Designing a minibinder against a NifU-like protein

The target is a NifU-like protein from Mycoplasmatota, possibly a single domain of it.

Target sequence: MNYSNALIRRQIIIDYYQNPKNFIKEPISDPNYKVIKTKSDSCADQFDLYLLIKDDLLVDLKFSGSGCIISQTTFDFLSKYLINKKLDEVKKLLSAYLEFIFKDVKNPLLAEEFDIFSSVHMQSNRIICATINAKALNEYLTKE

Starting binder sequence: DEEEADEEGMEEYEEMMEEIFEEMFDGDPAQRRRFDDRDVFREFMRRAFRRILRRVLRRPGVSSRFRRYIFRQKRRLVRR

In silico complex, binder last:
């Protein structure tokens, strides 16, 4: 049976949307978590990011809020590759991810499974949704 | 023939899945927020697959393998 890559990607994204890993319904109130609020003039999506950082290691990353299927699934997918990484590696992964979303540039730092999002760069409103959380996290980490 | 019928059925399935995906993602915040409710999302997917089954599997000559593929996708994507 013949499949297009686009069909397979859509099916995976829908399945992932229904089975989130690091997207949570209730806010984290634990004071050891750093809270980042997302801001975008171009997108009505609103998320809070919850970071637990110990010894320069991103020990945990969760997020909550409201947004489109793209904004939820891309960051939920990305987050599993960021958890348990040193912050300098997290920043490198975020930069590679953002370049991939904006320009479809392959990077050996990114797992091949990121290809499920390879068509996002072709539509500007999908780019906005795919980057809102990653940009906020990247901006927070680079303020250091 | 059977292979040709399966290919035409697959093309229609792909078109319908693209329409479903585009409906889930639009620029209007109010439309996107309806899918925050999991019961609404589940019913949306149920109705979408009811249409898919009706349109795609009604095609004469599709194989049993193709029918099983479509039902497998329904079970995967339409959660209880």
């Amino acid at each position: 049976m013949n499949y297009s890559n686009a069909l397979i990607r859509r099916q995976i994204i829908i399945d992932y949307y229904q089975n989130p890993k690091n997207f949570i319904k209730e806010p984290i109130s634990d004071p050891n978590y750093k809270v980042i609020k997302t801001k975008s003039d171009s997108c009505a999506d609103q998320f809070d990011l919850y970071l637990l950082i110990k010894d320069d290691l991103l020990v945990d990353l969760k997020f909550s809020g409201s947004g489109c299927i793209i904004s939820q699934t891309t960051f939920d997918f990305l987050s599993k590759y960021l958890i348990n990484k040193k912050l300098d590696e997290v920043k490198k992964l975020l930069s590679a991810y953002l370049e991939f979303i904006f320009k479809d540039v392959k990077n050996p730092l990114l797992a091949e499974e990121f290809d499920i999002f390879s068509s996002v760069h072709m539509q500007s409103n999908r780019i906005i949704c795919a980057t809102i959380n990653a940009k906020a996290l990247n901006e927070y980490l680079t303020k250091e | 023939d059977e292979e040709e019928a399966d290919e035409e059925g697959m093309e229609e399935y792909e078109e319908m899945m693209e329409e479903i995906f585009e409906e889930m993602f639009d620029g209007d915040p109010a439309q996107r927020r309806r899918f925050d409710d999991r019961d609404v999302f589940r019913e949306f997917m149920r109705r979408a697959f009811r249409r898919i089954l009706r349109r795609v599997l009604r095609r004469p000559g599709v194989s049993s393998r193709f029918r099983r593929y479509i039902f497998r996708q329904k079970r995967r994507l339409v959660r209880r």

All structures and outcomes here are computed predictions, with no experiment to confirm them.

Binder Phe41, on helix 3, rests against target Tyr17 and Gln18. Is F41T, which puts a small polar threonine there, bad news for predicted binding?

Result: No, it is good news, and F41T is carried forward in the running best. Thr41 touches only Gln18, while binder Phe35 now meets target Tyr17 and binder Met45 meets target Ile14. Removing the bulky ring may let these neighbours settle onto the target.

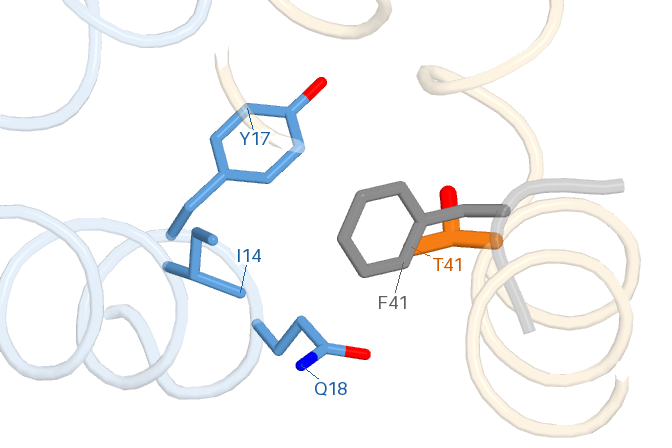
F41T beside target Ile14, Tyr17 and Gln18, with the old side chain in gray, the new one in orange and target residues in blue. These views use one predicted model apiece and draw its polar contacts as dashes; the text goes by what most predictions agree on, which may be fewer bonds.

Binder Asp36, on helix 2, forms a hydrogen bond with target Ser66. Which better describes the D36Y variant: a stronger predicted binder than the running best, or a weaker one?

Result: A far weaker one. Tyr36 hydrogen-bonds to target Asp45 and lies against Gly67 and Cys68. Polar contacts appear elsewhere, but binder Phe21 loses target Ile69 and Ile70, and binder Phe25 loses Cys68. The large ring seems to shift the binder at the expense of hydrophobic packing.

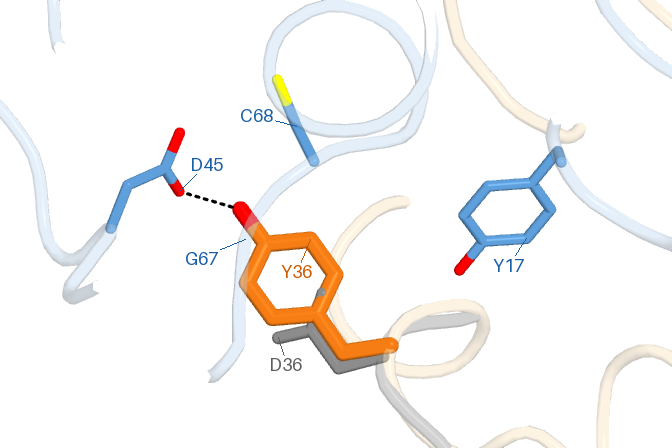
D36Y with target Tyr17, Asp45, Gly67 and Cys68, the old binder superimposed on the new pose.

Binder Arg79, in the tail after helix 4, touches target Gln18. Would you say R79Y hurts or helps predicted binding?

Result: It hurts greatly. Tyr79 still touches Gln18, but binder Tyr13 loses its packing against target Gln11, and binder Phe21 loses target Ile69 and Ile70. The local contacts do not explain these distant losses.

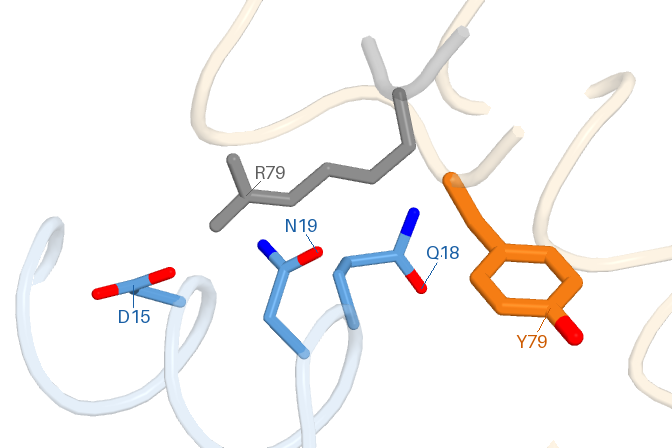
R79Y near target Asp15, Gln18 and Asn19.

Binder Phe21, on helix 1, sits among target Arg10, Ile13, Ile14, Ile69 and Ile70. May I ask whether adding a hydroxyl with F21Y is bad news for modelled binding?

Result: Yes, very bad news. The binder can no longer be placed reliably on the target. A hydroxyl buried among isoleucines would probably give up water without finding a new hydrogen-bond partner.

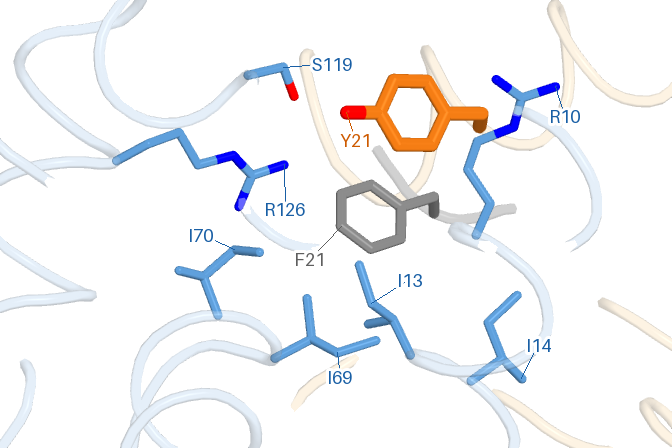
F21Y with target Arg10, Ile13, Ile14, Ile69, Ile70, Ser119 and Arg126.

F21W offers the same isoleucine-rich patch a larger ring system in place of binder Phe21. Is this variant expected to bind more strongly than the running best, or more weakly?

Result: Far more weakly. No dependable bound arrangement emerges, so there are no new contacts to read. Tryptophan may be too large, or unsuitably shaped, for a space that accepts phenylalanine.

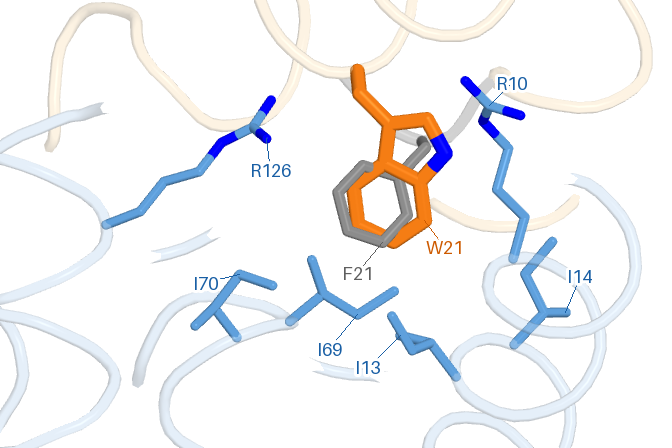
F21W with target Arg10, Ile13, Ile14, Ile69, Ile70 and Arg126.

F21N exchanges the ring of binder Phe21, which lies against target Arg10 and the isoleucines, for a small amide. Does that hurt or help computed binding?

Result: It hurts badly, and the binder's position becomes uncertain. Asparagine is probably too short and polar to cover the patch. Together, these replacements suggest that both size and nonpolar character matter here.

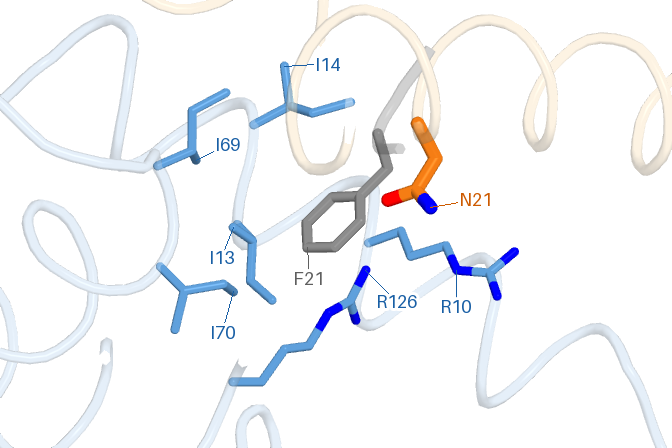
F21N with target Arg10, Ile13, Ile14, Ile69, Ile70 and Arg126.

Binder Glu14, on helix 1, hydrogen-bonds to target Ser4 and leans on Leu7. Is the charge reversal E14R bad news for predicted binding?

Result: Yes, it is bad news. Arg14 keeps Leu7 but not the bond to Ser4. Binder Met10 also loses target Met1 and Tyr3, and binder Arg32 loses target Cys68. The missing hydrogen bond and repulsion from nearby target Arg10 could both contribute.

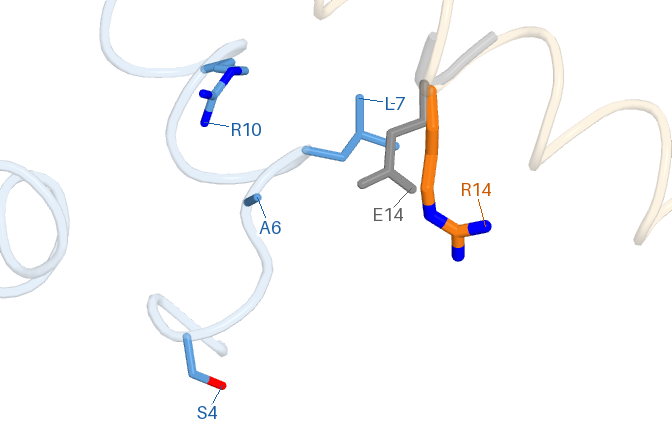
E14R beside target Ser4, Ala6, Leu7 and Arg10.

Binder Phe35, on helix 2, lies against target Tyr17 and shares a backbone hydrogen bond with it. Which better describes the F35S variant in the prediction: stronger than the running best, or weaker?

Result: Weaker. Ser35 makes no lasting contact with the target, and binder Asp36 loses its bond to target Ser66. Serine cannot supply the ring's broad surface, which probably helps steady helix 2 against the target.

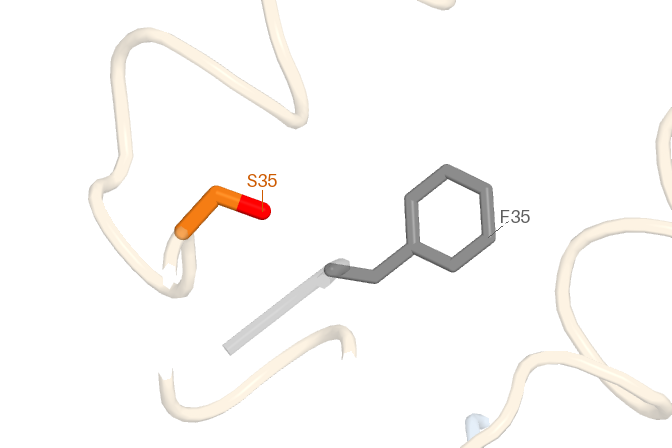
F35S, with the old binder superimposed on the new pose and no target residue near enough to draw.

Binder Leu77, on helix 4, contacts target Gln11, Ile14 and Asp15 and makes a backbone hydrogen bond to Gln18. Would you expect the similarly sized but polar replacement L77N to hurt or help binding?

Result: It hurts predicted binding severely. Asn77 keeps the backbone bond and adds a hydrogen bond to Gln11, but the leucine's packing disappears. Binder Tyr13, Glu14 and Phe21 lose contacts too. A new polar bond apparently cannot make up for the nonpolar fit.

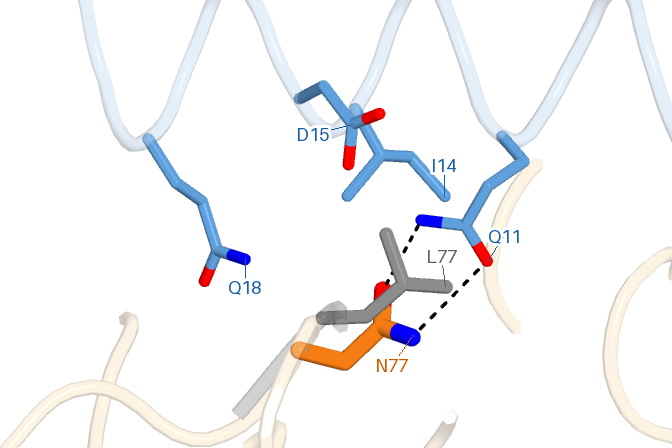
L77N among target Gln11, Ile14, Asp15 and Gln18.

Binder Phe66, on helix 4, touches only target Met1. Is trimming it to valine with F66V bad news for modelled binding?

Result: No, it is good news, and the running best now carries F41T and F66V. Val66 still touches Met1, while binder Phe35 loses its backbone bond to target Tyr17. A compact side chain seems sufficient beside the end of the target chain, though the contacts do not explain the gain.

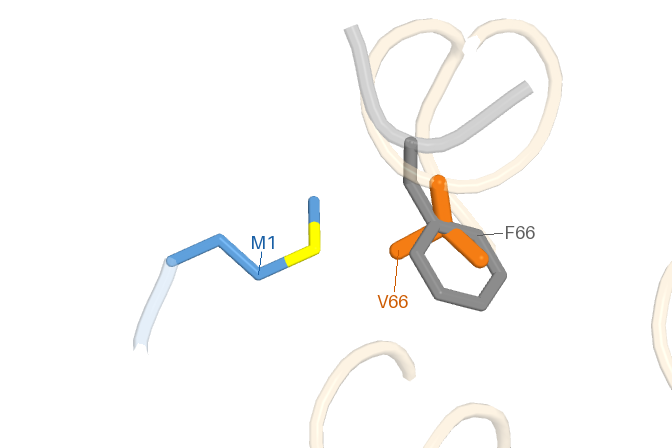
F66V next to target Met1.

L77I moves the side-chain branch of binder Leu77, which rests on target Gln11, Ile14 and Asp15. Is this variant a stronger or a weaker predicted binder than the running best?

Result: A much weaker one. Ile77 keeps Gln11 and Asp15 but loses Ile14 and the backbone bond to target Gln18. Some contacts form elsewhere, but the backbone bond between binder Met24 and target Ile69 breaks. Since asparagine also loses Ile14, leucine's particular shape and reach probably matter beyond hydrophobicity alone.

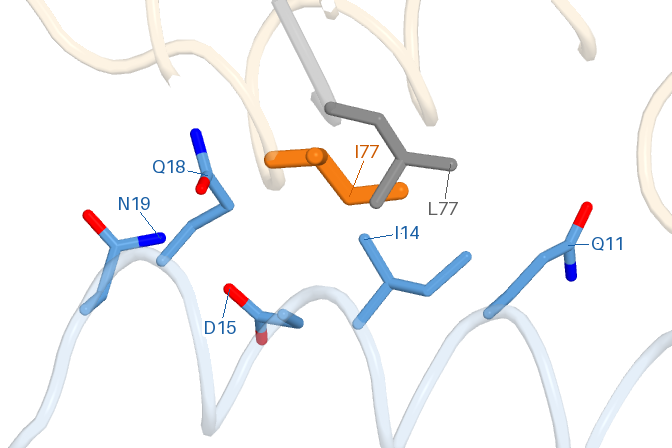
L77I among target Gln11, Ile14, Asp15, Gln18 and Asn19.

Binder Arg32, on helix 2, forms a salt bridge with target Asp45 and touches Cys68. Does R32W hurt or help computed binding?

Result: It hurts. Trp32 spreads across target Ala44, Asp45, Gly67 and Cys68, but the salt bridge goes, as does the bond from binder Asp36 to target Ser66. This edge of the site appears to value polar pairing above wider coverage.

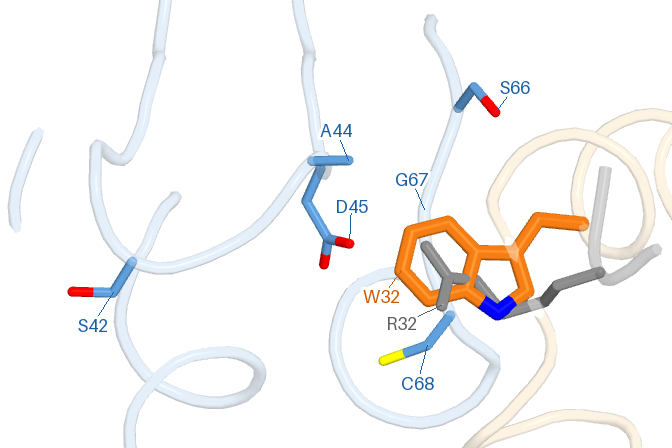
R32W with target Ser42, Ala44, Asp45, Ser66, Gly67 and Cys68.

D36I puts a branched hydrocarbon in place of binder Asp36, the hydrogen-bond partner of target Ser66. May I ask whether that is bad news for predicted binding?

Result: Yes, very bad news. Ile36 only grazes target Tyr17, Ser66, Gly67 and Cys68. Binder Phe25 gains contacts, but binder Phe21 loses target Ile69 and Ile70, and target Arg126 switches its salt bridge from binder Glu22 to Asp26. As with tyrosine here, losing the link to Ser66 may let the binder slide.

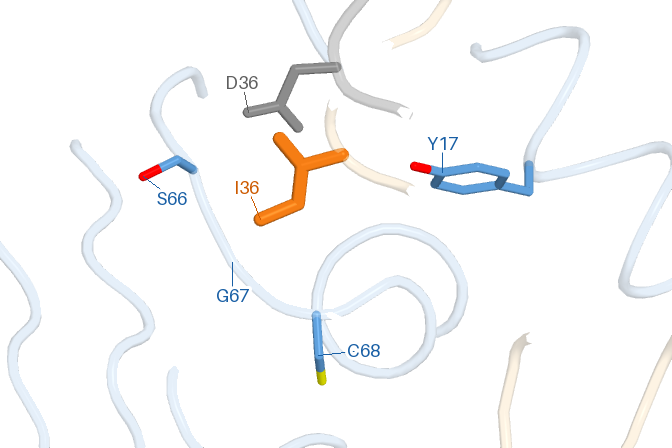
D36I beside target Tyr17, Ser66, Gly67 and Cys68.

Binder Arg33, on helix 2, lightly brushes target Ala44 and Ser66. Which better describes the R33V variant: stronger modelled binding than the running best, or weaker?

Result: Far weaker, with no trustworthy placement on the target. Such faint contacts do not account for this. Valine is a poor helix former and may unsettle helix 2, or the positive charge may matter within the binder.

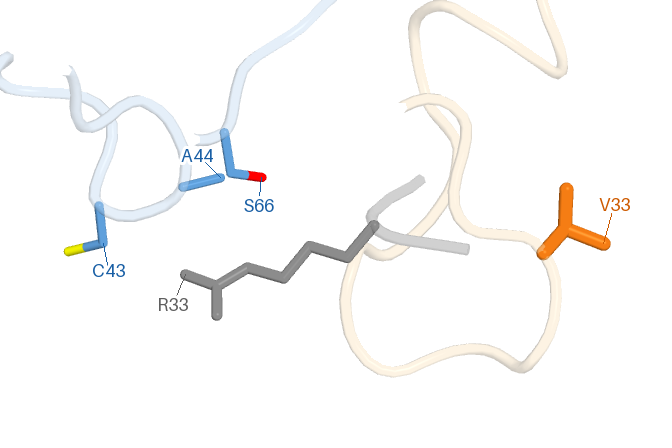
R33V superimposed on the earlier design's pose, with target Cys43, Ala44 and Ser66.

Binder Glu18, on helix 1, lies along target Arg10 and forms a salt bridge with it. Does E18D, which keeps the charge on a shorter side chain, hurt or help predicted binding?

Result: It hurts greatly, leaving the bound arrangement unresolved. Aspartate may fall short of Arg10, and it is also less favorable in a helix than glutamate.

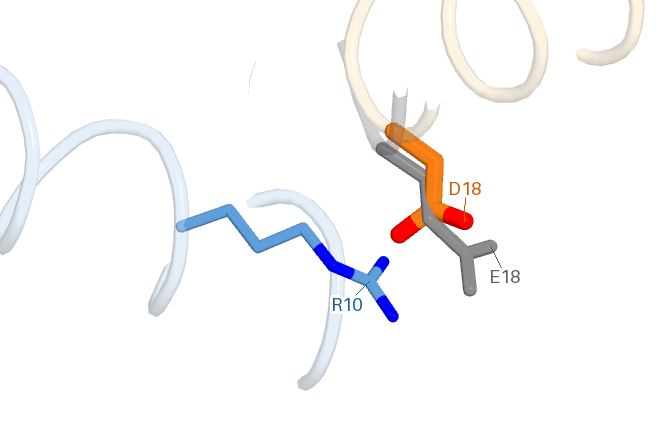
E18D superimposed on the earlier design's pose, with target Arg10.

Binder Asp26, in the loop after helix 1, makes only glancing contact with target Asn125. Is D26H bad news for computed binding?

Result: Yes, very bad news. His26 rests against target Arg126 and hydrogen-bonds to it, while binder Glu22 loses its salt bridge to that arginine. Binder Phe25 and Phe35 gain contacts, but Phe21 loses target Ile69 and Ile70. The new pairing may draw helix 1 away from a better fit.

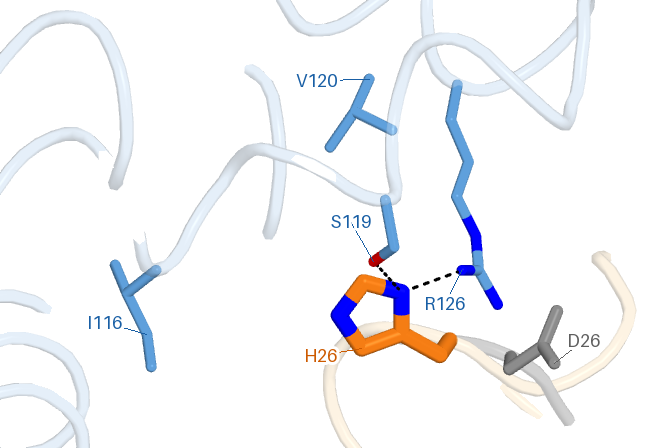
D26H with target Ile116, Ser119, Val120 and Arg126, the old binder superimposed on the new pose.

With F66V in place, binder Phe21 touches target Arg126 as well as Arg10, Ile13, Ile14, Ile69 and Ile70. Does F21N in this background give a stronger predicted binder than the running best, or a weaker one?

Result: A far weaker one, again without a reliable position on the target. The change on helix 4 apparently does nothing to relieve the need for a nonpolar ring here.

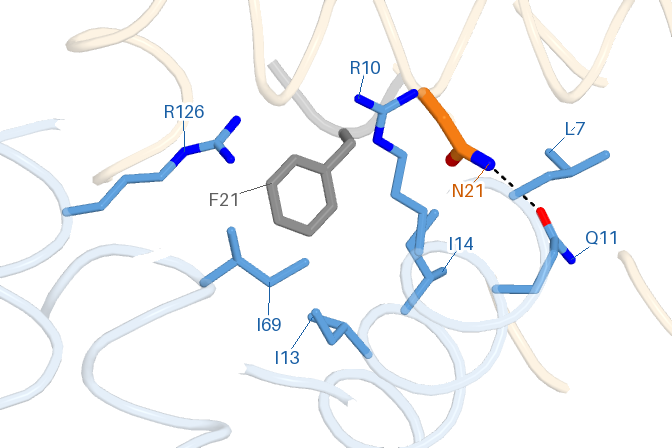
F21N with target Leu7, Arg10, Gln11, Ile13, Ile14, Ile69 and Arg126.

The best design overall carries F41T and F66V. It is predicted to bind far better than the starting design, and its interface is modelled with confidence.

Final binder sequence: DEEEADEEGMEEYEEMMEEIFEEMFDGDPAQRRRFDDRDVTREFMRRAFRRILRRVLRRPGVSSRVRRYIFRQKRRLVRR

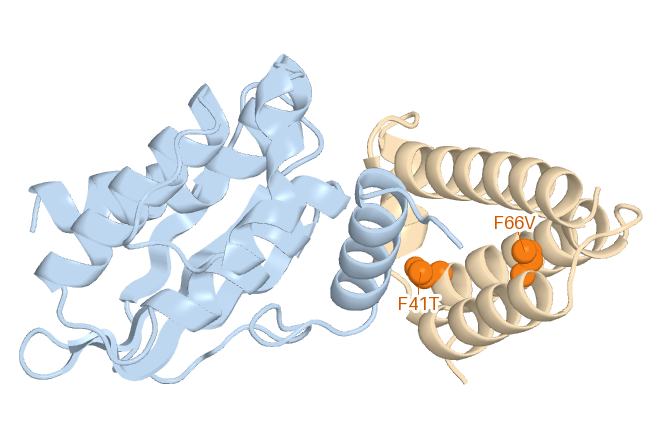
The whole final complex, with the target in pale blue, the binder in pale orange and the side chains that differ from the start as orange spheres.

For this target, the predictions favor closely fitted hydrophobic side chains: binder Phe21 in the patch formed by target Ile13, Ile14, Ile69 and Ile70, binder Leu77 reaching target Ile14, and binder Phe35 against target Tyr17. Around them, they favor polar partners of suitable charge and length, pairing binder Glu18 with target Arg10, binder Glu14 with target Ser4, binder Arg32 with target Asp45, and binder Asp36 with target Ser66. At binder positions 41 and 66, the smaller threonine and valine are preferred to phenylalanine.

The predictions disfavor reshaping binder Phe21 or Leu77 even conservatively, shortening Glu18, and trading polar pairs for bulk. They also favor keeping binder Asp26, Arg33 and Arg79, although their contacts look modest when they are replaced. Above all, avoid changes that pull binder Phe21 off target Ile70: every variant that loses this contact is predicted to bind far more weakly, whatever it gains elsewhere.